# Design review: a nanobody against an Oxalobacteraceae helix-turn-helix protein

The starting design was a 126-residue nanobody, modelled against helices and loops of a helix-turn-helix protein from Oxalobacteraceae.

Target sequence: MQFNKNQFGVPQYPHDDARRLFVLASAIDLLERPTSSAIDDLTGIDKTTIDSEVDKLREQYGMVIHKFGEIYRIESWGKILNKEIVAKAMKAED

Starting nanobody: QVQLVETGGGLVQPGGSLRLSCTASGFSLSSYLMRWVRQAPGKGLEWLSGIIGRNDFVTYADSVKGRFTISRDNAKNTLYLQMNSLQPDDTAVYFCAAANLDGVGVSPGGGAPDYWGQGTQVTVSS

The two are predicted to dock like this:
């Protein structure tokens, strides 16, 4: 299945696809100021859902992600994910 | 003011190479999401390649992967697109574009502010 990419080349995975969470994690890592609005603009992930999607990264992948004001920051990738793994989803590599 | 200027287009035979340049003024390329987009005759805009973040995270469309290389020189404030193995299907106007997702954010019409150059024509013909 071919996934469409937005104007920044970010793949638009289905809502129930785990790679969509990996795009979210990669966006938090890559943006200078990863606010919900900036993540939405880059990825197309609805800014109103980002808190709950970040909770999935915490609960399912063991990531430590803090929110300071409006800014998300990855404190730990945990034991399952890392920059290289989520980058494959952001580039649509497999 | 903010300006992007593309150069390096021209006529080239199939199989040939060109290097496009995009020089920015009024802002630093390193602070923006930079990308190359093309428009073939009678077609819509096609995203080709982009650079995200300070670590030069690069991505490519499948149609150009392995043939095109995006890069930038921050000291010259210039974005590049090296295009190899050009084919007639690559004939298009090529644009560079810059978006700042770290700024005050979204314009009233939605989405991040975008800046575009005027484009440079690439023609691949025997």
């Amino acid at each position: 299945m071919q996934f469409n990419k937005n104007q920044f080349g970010v793949p638009q995975y289905p809502h129930d696809d785990a790679r969509r969470l990996f795009v979210l994690a990669s966006a938090i890592d890559l943006l200078e100021r990863p606010t919900s609005s900036a993540i939405d603009d880059l990825t197309g992930i609805d800014k109103t859902t980002i808190d709950s999607e970040v909770d999935k990264l915490r609960e399912q992948y063991g990531m430590v992600i803090h929110k300071f004001g409006e800014i998300y920051r990855i404190e730990s990738w945990g034991k399952i994910l890392n920059k290289e793994i989520v980058a494959k989803a952001m580039k649509a590599e497999d | 003011q903010v300006q992007l200027v593309e150069t390096g287009g021209g006529l080239v035979q199939p199989g040939g190479s060109l290097r496009l340049s995009c020089t920015a003024s009024g802002f630093s390329l390193s602070s923006y999401l930079m990308r190359w987009v093309r428009q073939a005759p009678g077609k819509g805009l096609e995203w080709l390649s982009g650079i995200i973040g300070r670590n030069d995270f690069v991505t490519y469309a499948d149609s150009v992967k392995g043939r095109f290389t995006i890069s930038r020189d921050n000291a010259k404030n210039t974005l590049y697109l090296q295009m190899n193995s050009l084919q007639p299907d690559d004939t298009a106007v090529y644009f560079c574009a810059a978006a700042n997702l770290d700024g005050v954010g979204v314009s009233p019409g939605g989405g991040a502010p975008d800046y575009w150059g005027q484009g440079t024509q690439v023609t691949v013909s025997s």

All structures and binding outcomes here were computed, and none was measured. Residues are numbered sequentially along each chain, not by an antibody scheme.

The nanobody gathered Arg35 (CDR1), Trp47 (framework) and Ala99 (CDR3) around Phe8 in a target loop. Arg35 also hydrogen-bonded to target Gln7, and the backbone of binder Tyr60 to target Lys5. In CDR2, Ile52 rested on target Leu30, Arg54 on Glu32, and Phe57 on Leu30, Ala87, Met90 and Lys91. From CDR3, Leu101 lay against the target helix bearing Ala38, Asp41 and Leu42. Every substitution below was in the nanobody.

## Asn55 to Gly, Val106 to Gly and Pro108 to Gly

When these three glycines were introduced into the starting design, predicted binding declined sharply. None of the original residues had a steady target contact, and the mutant could not be placed reliably, so contacts did not explain the loss. The glycines may have made CDR2 and CDR3 too flexible.

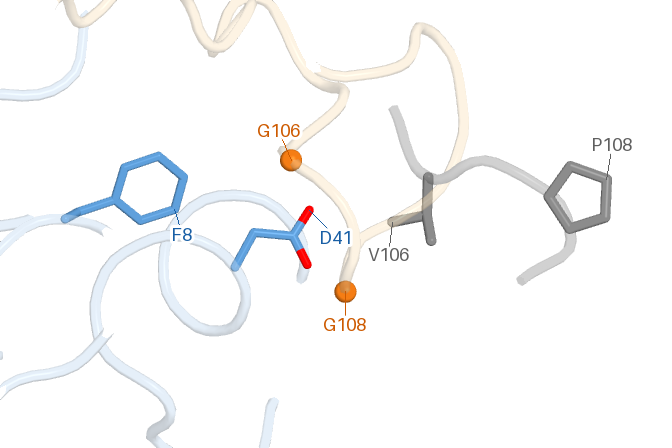
Val106 to Gly and Pro108 to Gly are overlaid on the earlier pose, with old side chains gray, new ones orange, and target Phe8 and Asp41 blue. Dashes in these pictures mark polar contacts in a single prediction; some don't hold up in repeat predictions, and the text doesn't count them.

## Phe57 to Trp

The Trp57 mutant was dropped, with far weaker predicted binding. Phenylalanine had covered a largely nonpolar patch formed by target Leu30, Ala87, Met90 and Lys91. Tryptophan gave no dependable pose, perhaps because its larger ring system did not fit there.

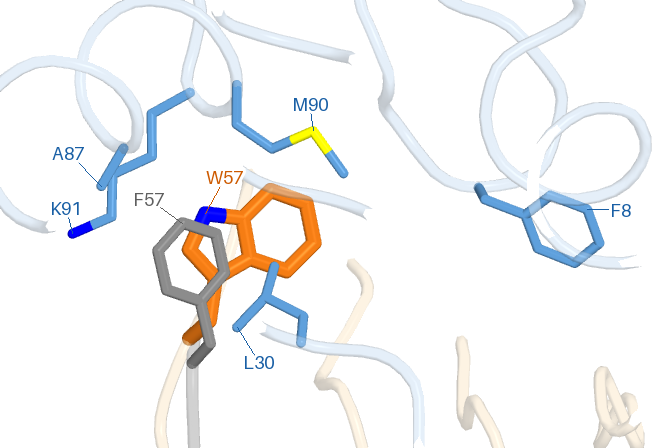
Phe57 to Trp is shown with target Phe8, Leu30, Ala87, Met90 and Lys91.

## Arg54 to Asn, Asp102 to Gln and Asp114 to Asn

Computed affinity after these substitutions fell far below that of the starting design. Arg54 had leaned on target Glu32, while in CDR3 Asp102 grazed target Arg33 and Asp114 grazed Gln7. With three charges removed together and no credible complex, the cause remained unassigned.

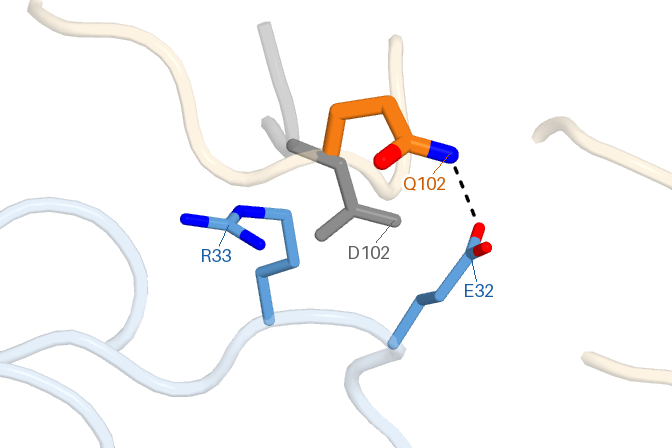
Asp102 to Gln is shown with target Glu32 and Arg33.

## Asp102 to Ser and Asp114 to Glu

Adding this pair was predicted to make binding weaker. Ser102 gained a backbone hydrogen bond to target Arg33, which aspartate had only brushed, and Glu114 stayed marginal, skimming target Phe8 as well as Gln7. These contacts did not account for the decline, and the starting design was retained.

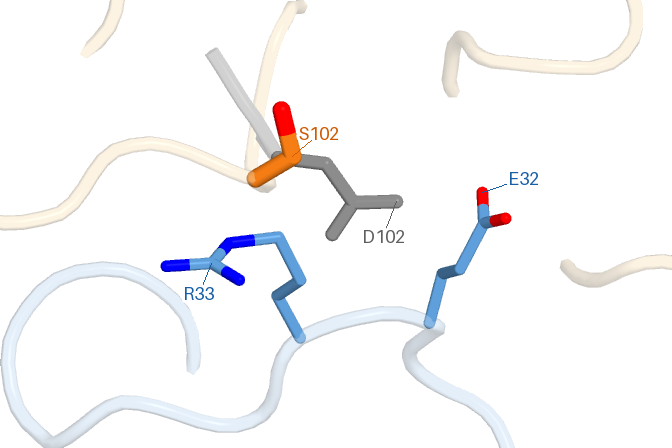
Asp102 to Ser is shown with target Glu32 and Arg33.

## Leu101 to Asn

When asparagine replaced Leu101, modelled binding declined steeply. Leucine had lain against target Ala38, Asp41 and Leu42, and the mutant found no convincing pose. Asparagine is similar in size but polar, which suggested that this helical face needed a hydrophobic partner.

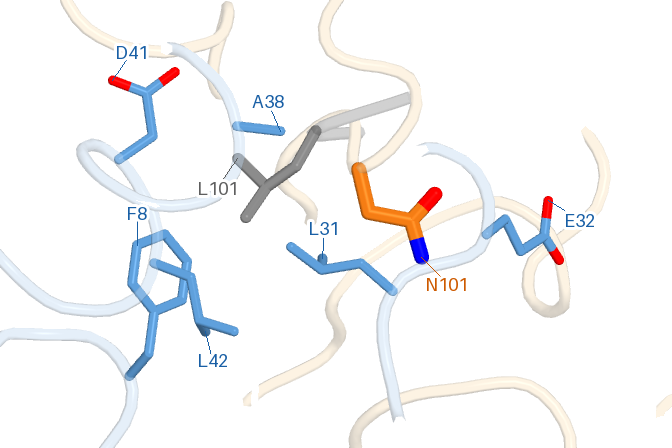
Leu101 to Asn is shown among target residues including Ala38, Asp41 and Leu42.

## Asp102 to Gly, Val104 to Ser and Ala112 to Pro

This CDR3 mutant was a keeper, predicted to bind better, and became the best design so far. Position 102 exchanged a glancing contact with target Arg33 for a backbone hydrogen bond to Asp41. Pro112 settled against target Phe8 and Asp41, where alanine had scarcely reached Asp41. Position 104 had no steady contact in either form, and binder Arg35 lost a hydrogen bond to target Gln7.

Removing a negative charge and freeing the backbone may have let the loop approach the acidic Asp41, while proline added nonpolar surface. No substitution was tested alone, so the credit belonged to the set.

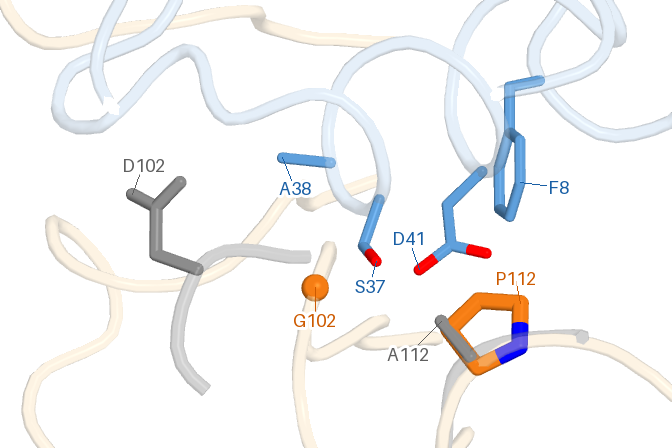
Asp102 to Gly and Ala112 to Pro are shown with target Phe8, Ser37, Ala38 and Asp41, the old binder overlaid on the new pose.

## Arg54 to Lys and Gly102 to Asp

Predicted affinity following this pair decreased relative to the best design so far. Arg54 had formed a salt bridge with target Glu32 in that design, but lysine hardly reached it. Asp102 lost the backbone bond to target Asp41 and only skimmed Arg33 and Thr35. Binder Leu101 left target Phe8, Ala38 and Asp41 for Leu31, and binder Thr59 met target Lys91. Either substitution could have been responsible.

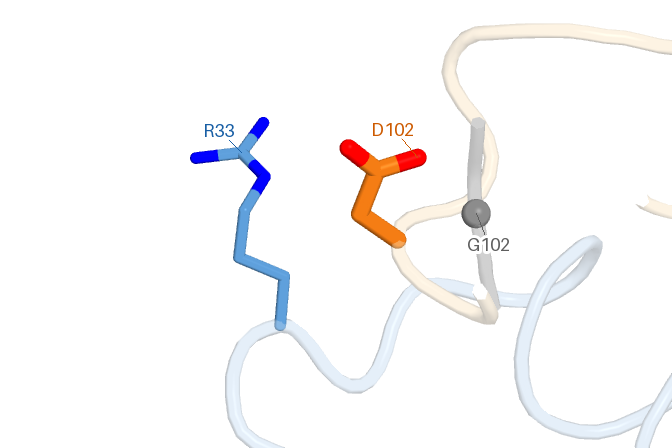
Gly102 to Asp is shown with target Arg33, the old binder overlaid on the new pose.

## Leu29 to Ile and Val58 to Ala

Adding these substitutions was predicted to make binding tighter, and both were carried forward. Position 29 in CDR1 had no steady target contact before or after, and position 58 in CDR2 still only brushed target Lys91. The contacts offered no explanation, although an indirect effect on loop shape was possible.

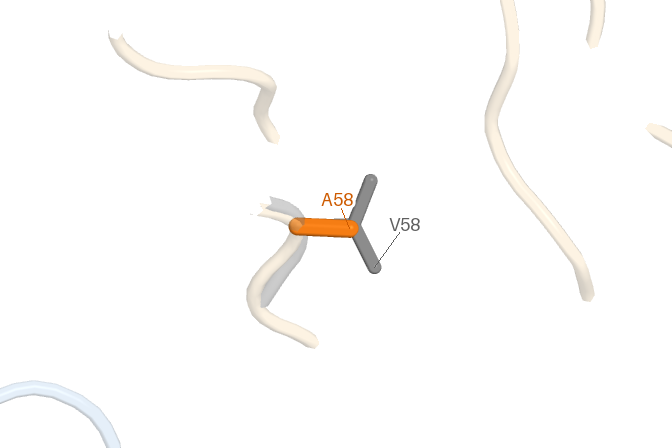
Val58 to Ala is shown, with no target residue close enough to be drawn.

## Gly102 to Ser and Ser107 to Asn

When this pair entered the best design so far, computed binding declined greatly. Ser102 gave up the backbone bond to target Asp41 for a faint contact with Arg33, while position 107 remained unengaged. Binder Leu101 lost target Phe8 and Ala38, and binder Ile52 lost Leu42, although Thr59 gained target Lys91. A side chain at 102 may have shifted the neighbouring hydrophobic contacts.

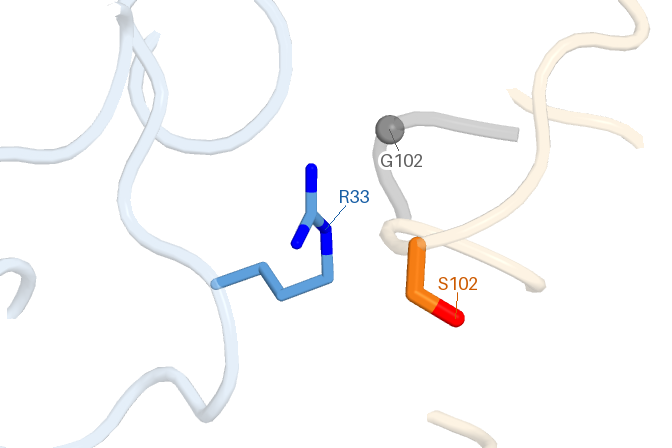
Gly102 to Ser is shown with target Arg33, the old binder overlaid on the new pose.

## Phe57 to Leu

The Leu57 mutant was set aside because it bound less well in the prediction. Leucine reached the same target residues, Leu30, Ala87, Met90 and Lys91, and binder Thr59 picked up Lys91 too. Taken with the tryptophan result, this suggested that the patch favored the size and flat shape of a phenyl ring over hydrophobicity alone.

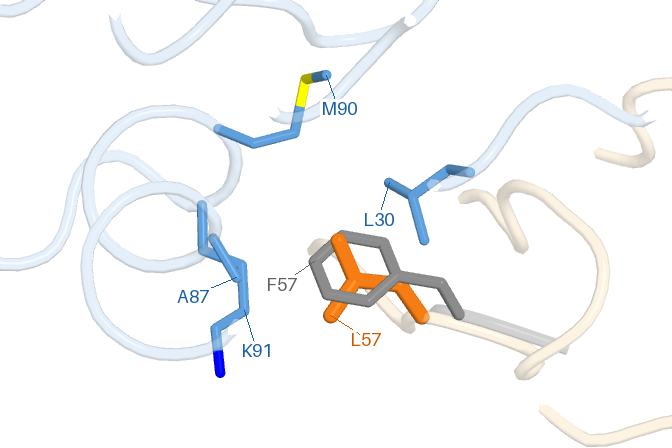
Phe57 to Leu is shown with target Leu30, Ala87, Met90 and Lys91.

## Leu33 to Arg, Gly53 to Glu and Gly103 to Gln

Modelled affinity after these substitutions fell far below that of the best design so far, and no reliable pose emerged. Leu33 in CDR1 had rested on target Phe8, Gly53 had grazed target Leu30 and Glu32, and Gly103 had grazed Asp41. Burying a charge beside Phe8, placing an acid near Glu32 and crowding the glycine sites were all plausible causes.

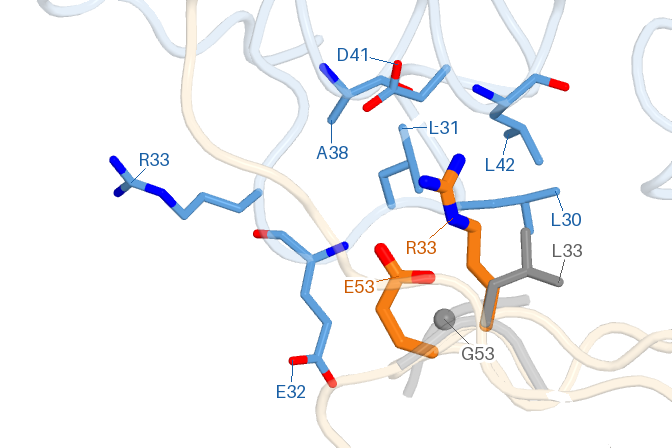
Leu33 to Arg and Gly53 to Glu are overlaid on the earlier pose, with target residues including Leu30, Glu32 and Asp41.

## Ala99 to Ile and Asn100 to Tyr

Adding these larger CDR3 side chains was predicted to make binding much weaker. Ile99 kept alanine's contact with target Phe8, and Tyr100 hydrogen-bonded to target Glu32, whereas asparagine had brushed Asp41. Binder Trp47 gained target Gln7, and the Gly102 backbone bonded to target Arg33. However, binder Leu101 lost Phe8 and Ala38, and Ile52 lost target Leu42. The new polar contacts apparently could not repay the lost packing.

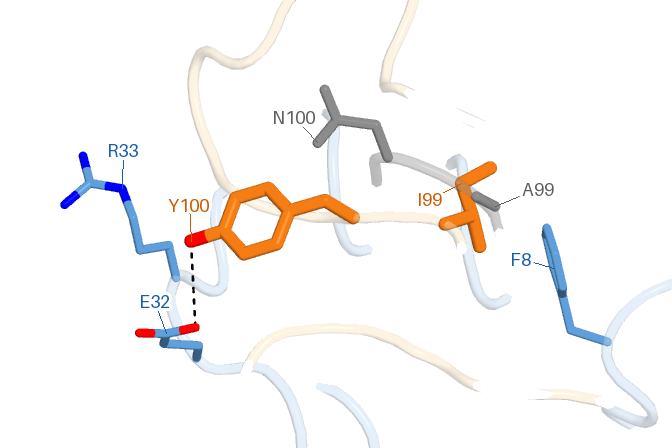
Ala99 to Ile and Asn100 to Tyr are shown with target Phe8, Glu32 and Arg33.

## Arg54 to Lys, Gly102 to Ser and Asp114 to Glu

When these three were introduced, predicted binding declined sharply. Lys54 preserved the contact with target Glu32, and Glu114 stayed at the fringe, near target Gln7 and Phe8. Ser102 lost the bond to target Asp41, and binder Leu101 again came away from Phe8 and Ala38. That recurring pattern implicated the loss of Gly102, though it never occurred alone.

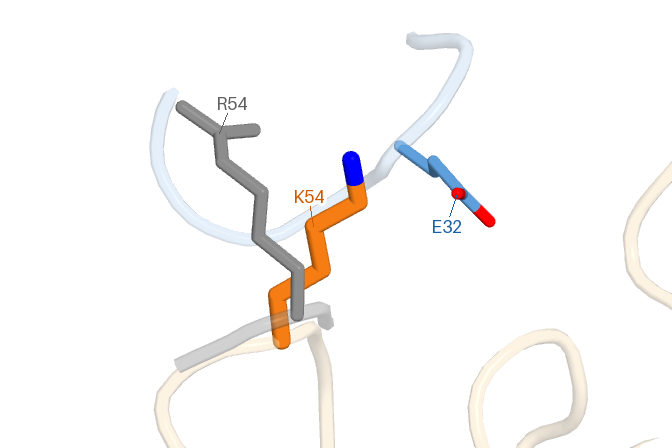
Arg54 to Lys is shown with target Glu32.

## Arg35 to Ala and Ile52 to Val

This mutant was discarded, with much poorer computed binding and no trustworthy pose. Arg35 had lain against target Phe8, and Ile52 against target Leu30 and Leu42. Shortening both probably left gaps in two parts of the interface at once.

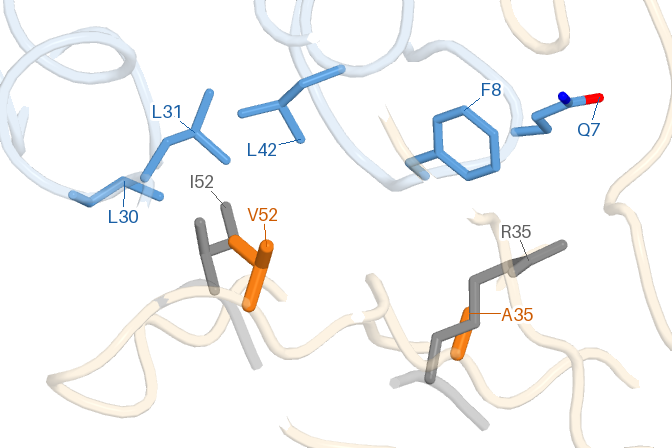
Arg35 to Ala and Ile52 to Val are shown with target Gln7, Phe8, Leu30, Leu31 and Leu42.

## Arg35 to Ser

Predicted affinity with serine at 35 decreased greatly against the best design so far. Serine made no steady contact where arginine had met target Phe8. Binder Pro112 also lost target Phe8 and Asp41, and Ile52 lost target Leu30, while binder Trp47 and the Gly111 backbone gained contacts with Gln7. This single substitution suggested that the long arginine helped seat the wider interface.

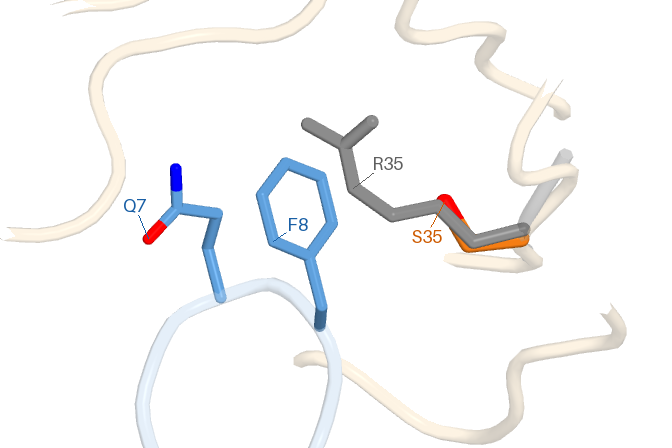
Arg35 to Ser is shown with target Gln7 and Phe8.

## Val106 to Arg

Adding arginine at 106 was predicted to make binding tighter, and this mutant became the best design so far. Valine had made no steady target contact, whereas arginine reached from CDR3 to form a salt bridge with target Asp41. Its length and positive charge probably explained the gain, which came without an evident loss of other contacts.

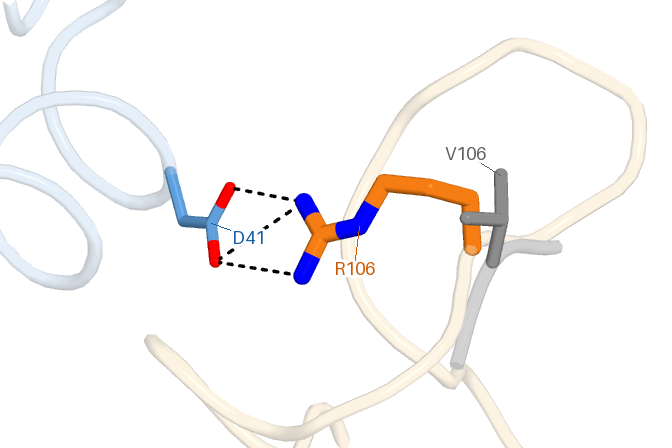
Val106 to Arg is shown with target Asp41.

## Arg35 to Leu, Phe57 to Tyr and Gly103 to Arg

When these substitutions were made together, modelled binding declined steeply, and the mutant could not be docked with confidence. Arg35 had touched target Phe8 and hydrogen-bonded to the Gln7 backbone, a bond leucine's side chain cannot make. Tyrosine added a hydroxyl to the ring that had covered target Leu30, Ala87, Met90 and Lys91, and Arg103 added bulk where glycine had skimmed target Asp41. Any of these could have contributed.

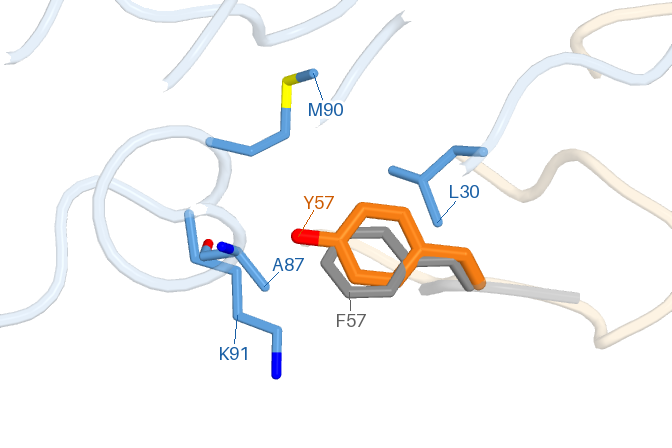
Phe57 to Tyr is overlaid on the earlier pose, with target Leu30, Ala87, Met90 and Lys91.

## The resulting design

The best design overall carried Leu29 to Ile, Val58 to Ala, Asp102 to Gly, Val104 to Ser, Val106 to Arg and Ala112 to Pro. It was predicted to bind far better than the start, with a confidently modelled interface.

Final nanobody: QVQLVETGGGLVQPGGSLRLSCTASGFSISSYLMRWVRQAPGKGLEWLSGIIGRNDFATYADSVKGRFTISRDNAKNTLYLQMNSLQPDDTAVYFCAAANLGGSGRSPGGGPPDYWGQGTQVTVSS

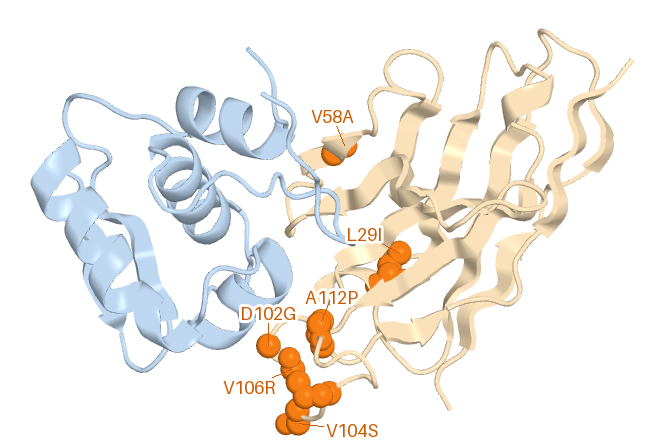
The whole final complex is shown with the target pale blue, the binder pale orange and side chains that differ from the start as orange spheres.

## What the predictions favored

The predictions favored a binder that enclosed target Phe8, here with Leu33, Arg35, Trp47, Ala99, Leu101 and Pro112, and covered the patch around target Leu30 and Met90 with Ile52 and Phe57. Single substitutions gave the clearest preferences: a long arginine over serine at 35, phenylalanine over leucine or tryptophan at 57, and hydrophobic leucine over asparagine at 101. Target Asp41 was best met by a positive side chain at binder position 106 and, on less direct evidence, by the backbone of a glycine at 102.

The changes to avoid were shortening Arg35, resizing Phe57 and making position 101 polar. Combinations that replaced binder glycines 53, 102 or 103, enlarged positions 99 and 100, or added several loop glycines at once also fared poorly. New hydrogen bonds did not ensure better predicted binding, and every mutant that drew binder Leu101 away from target Phe8 and Ala38 was predicted to bind worse.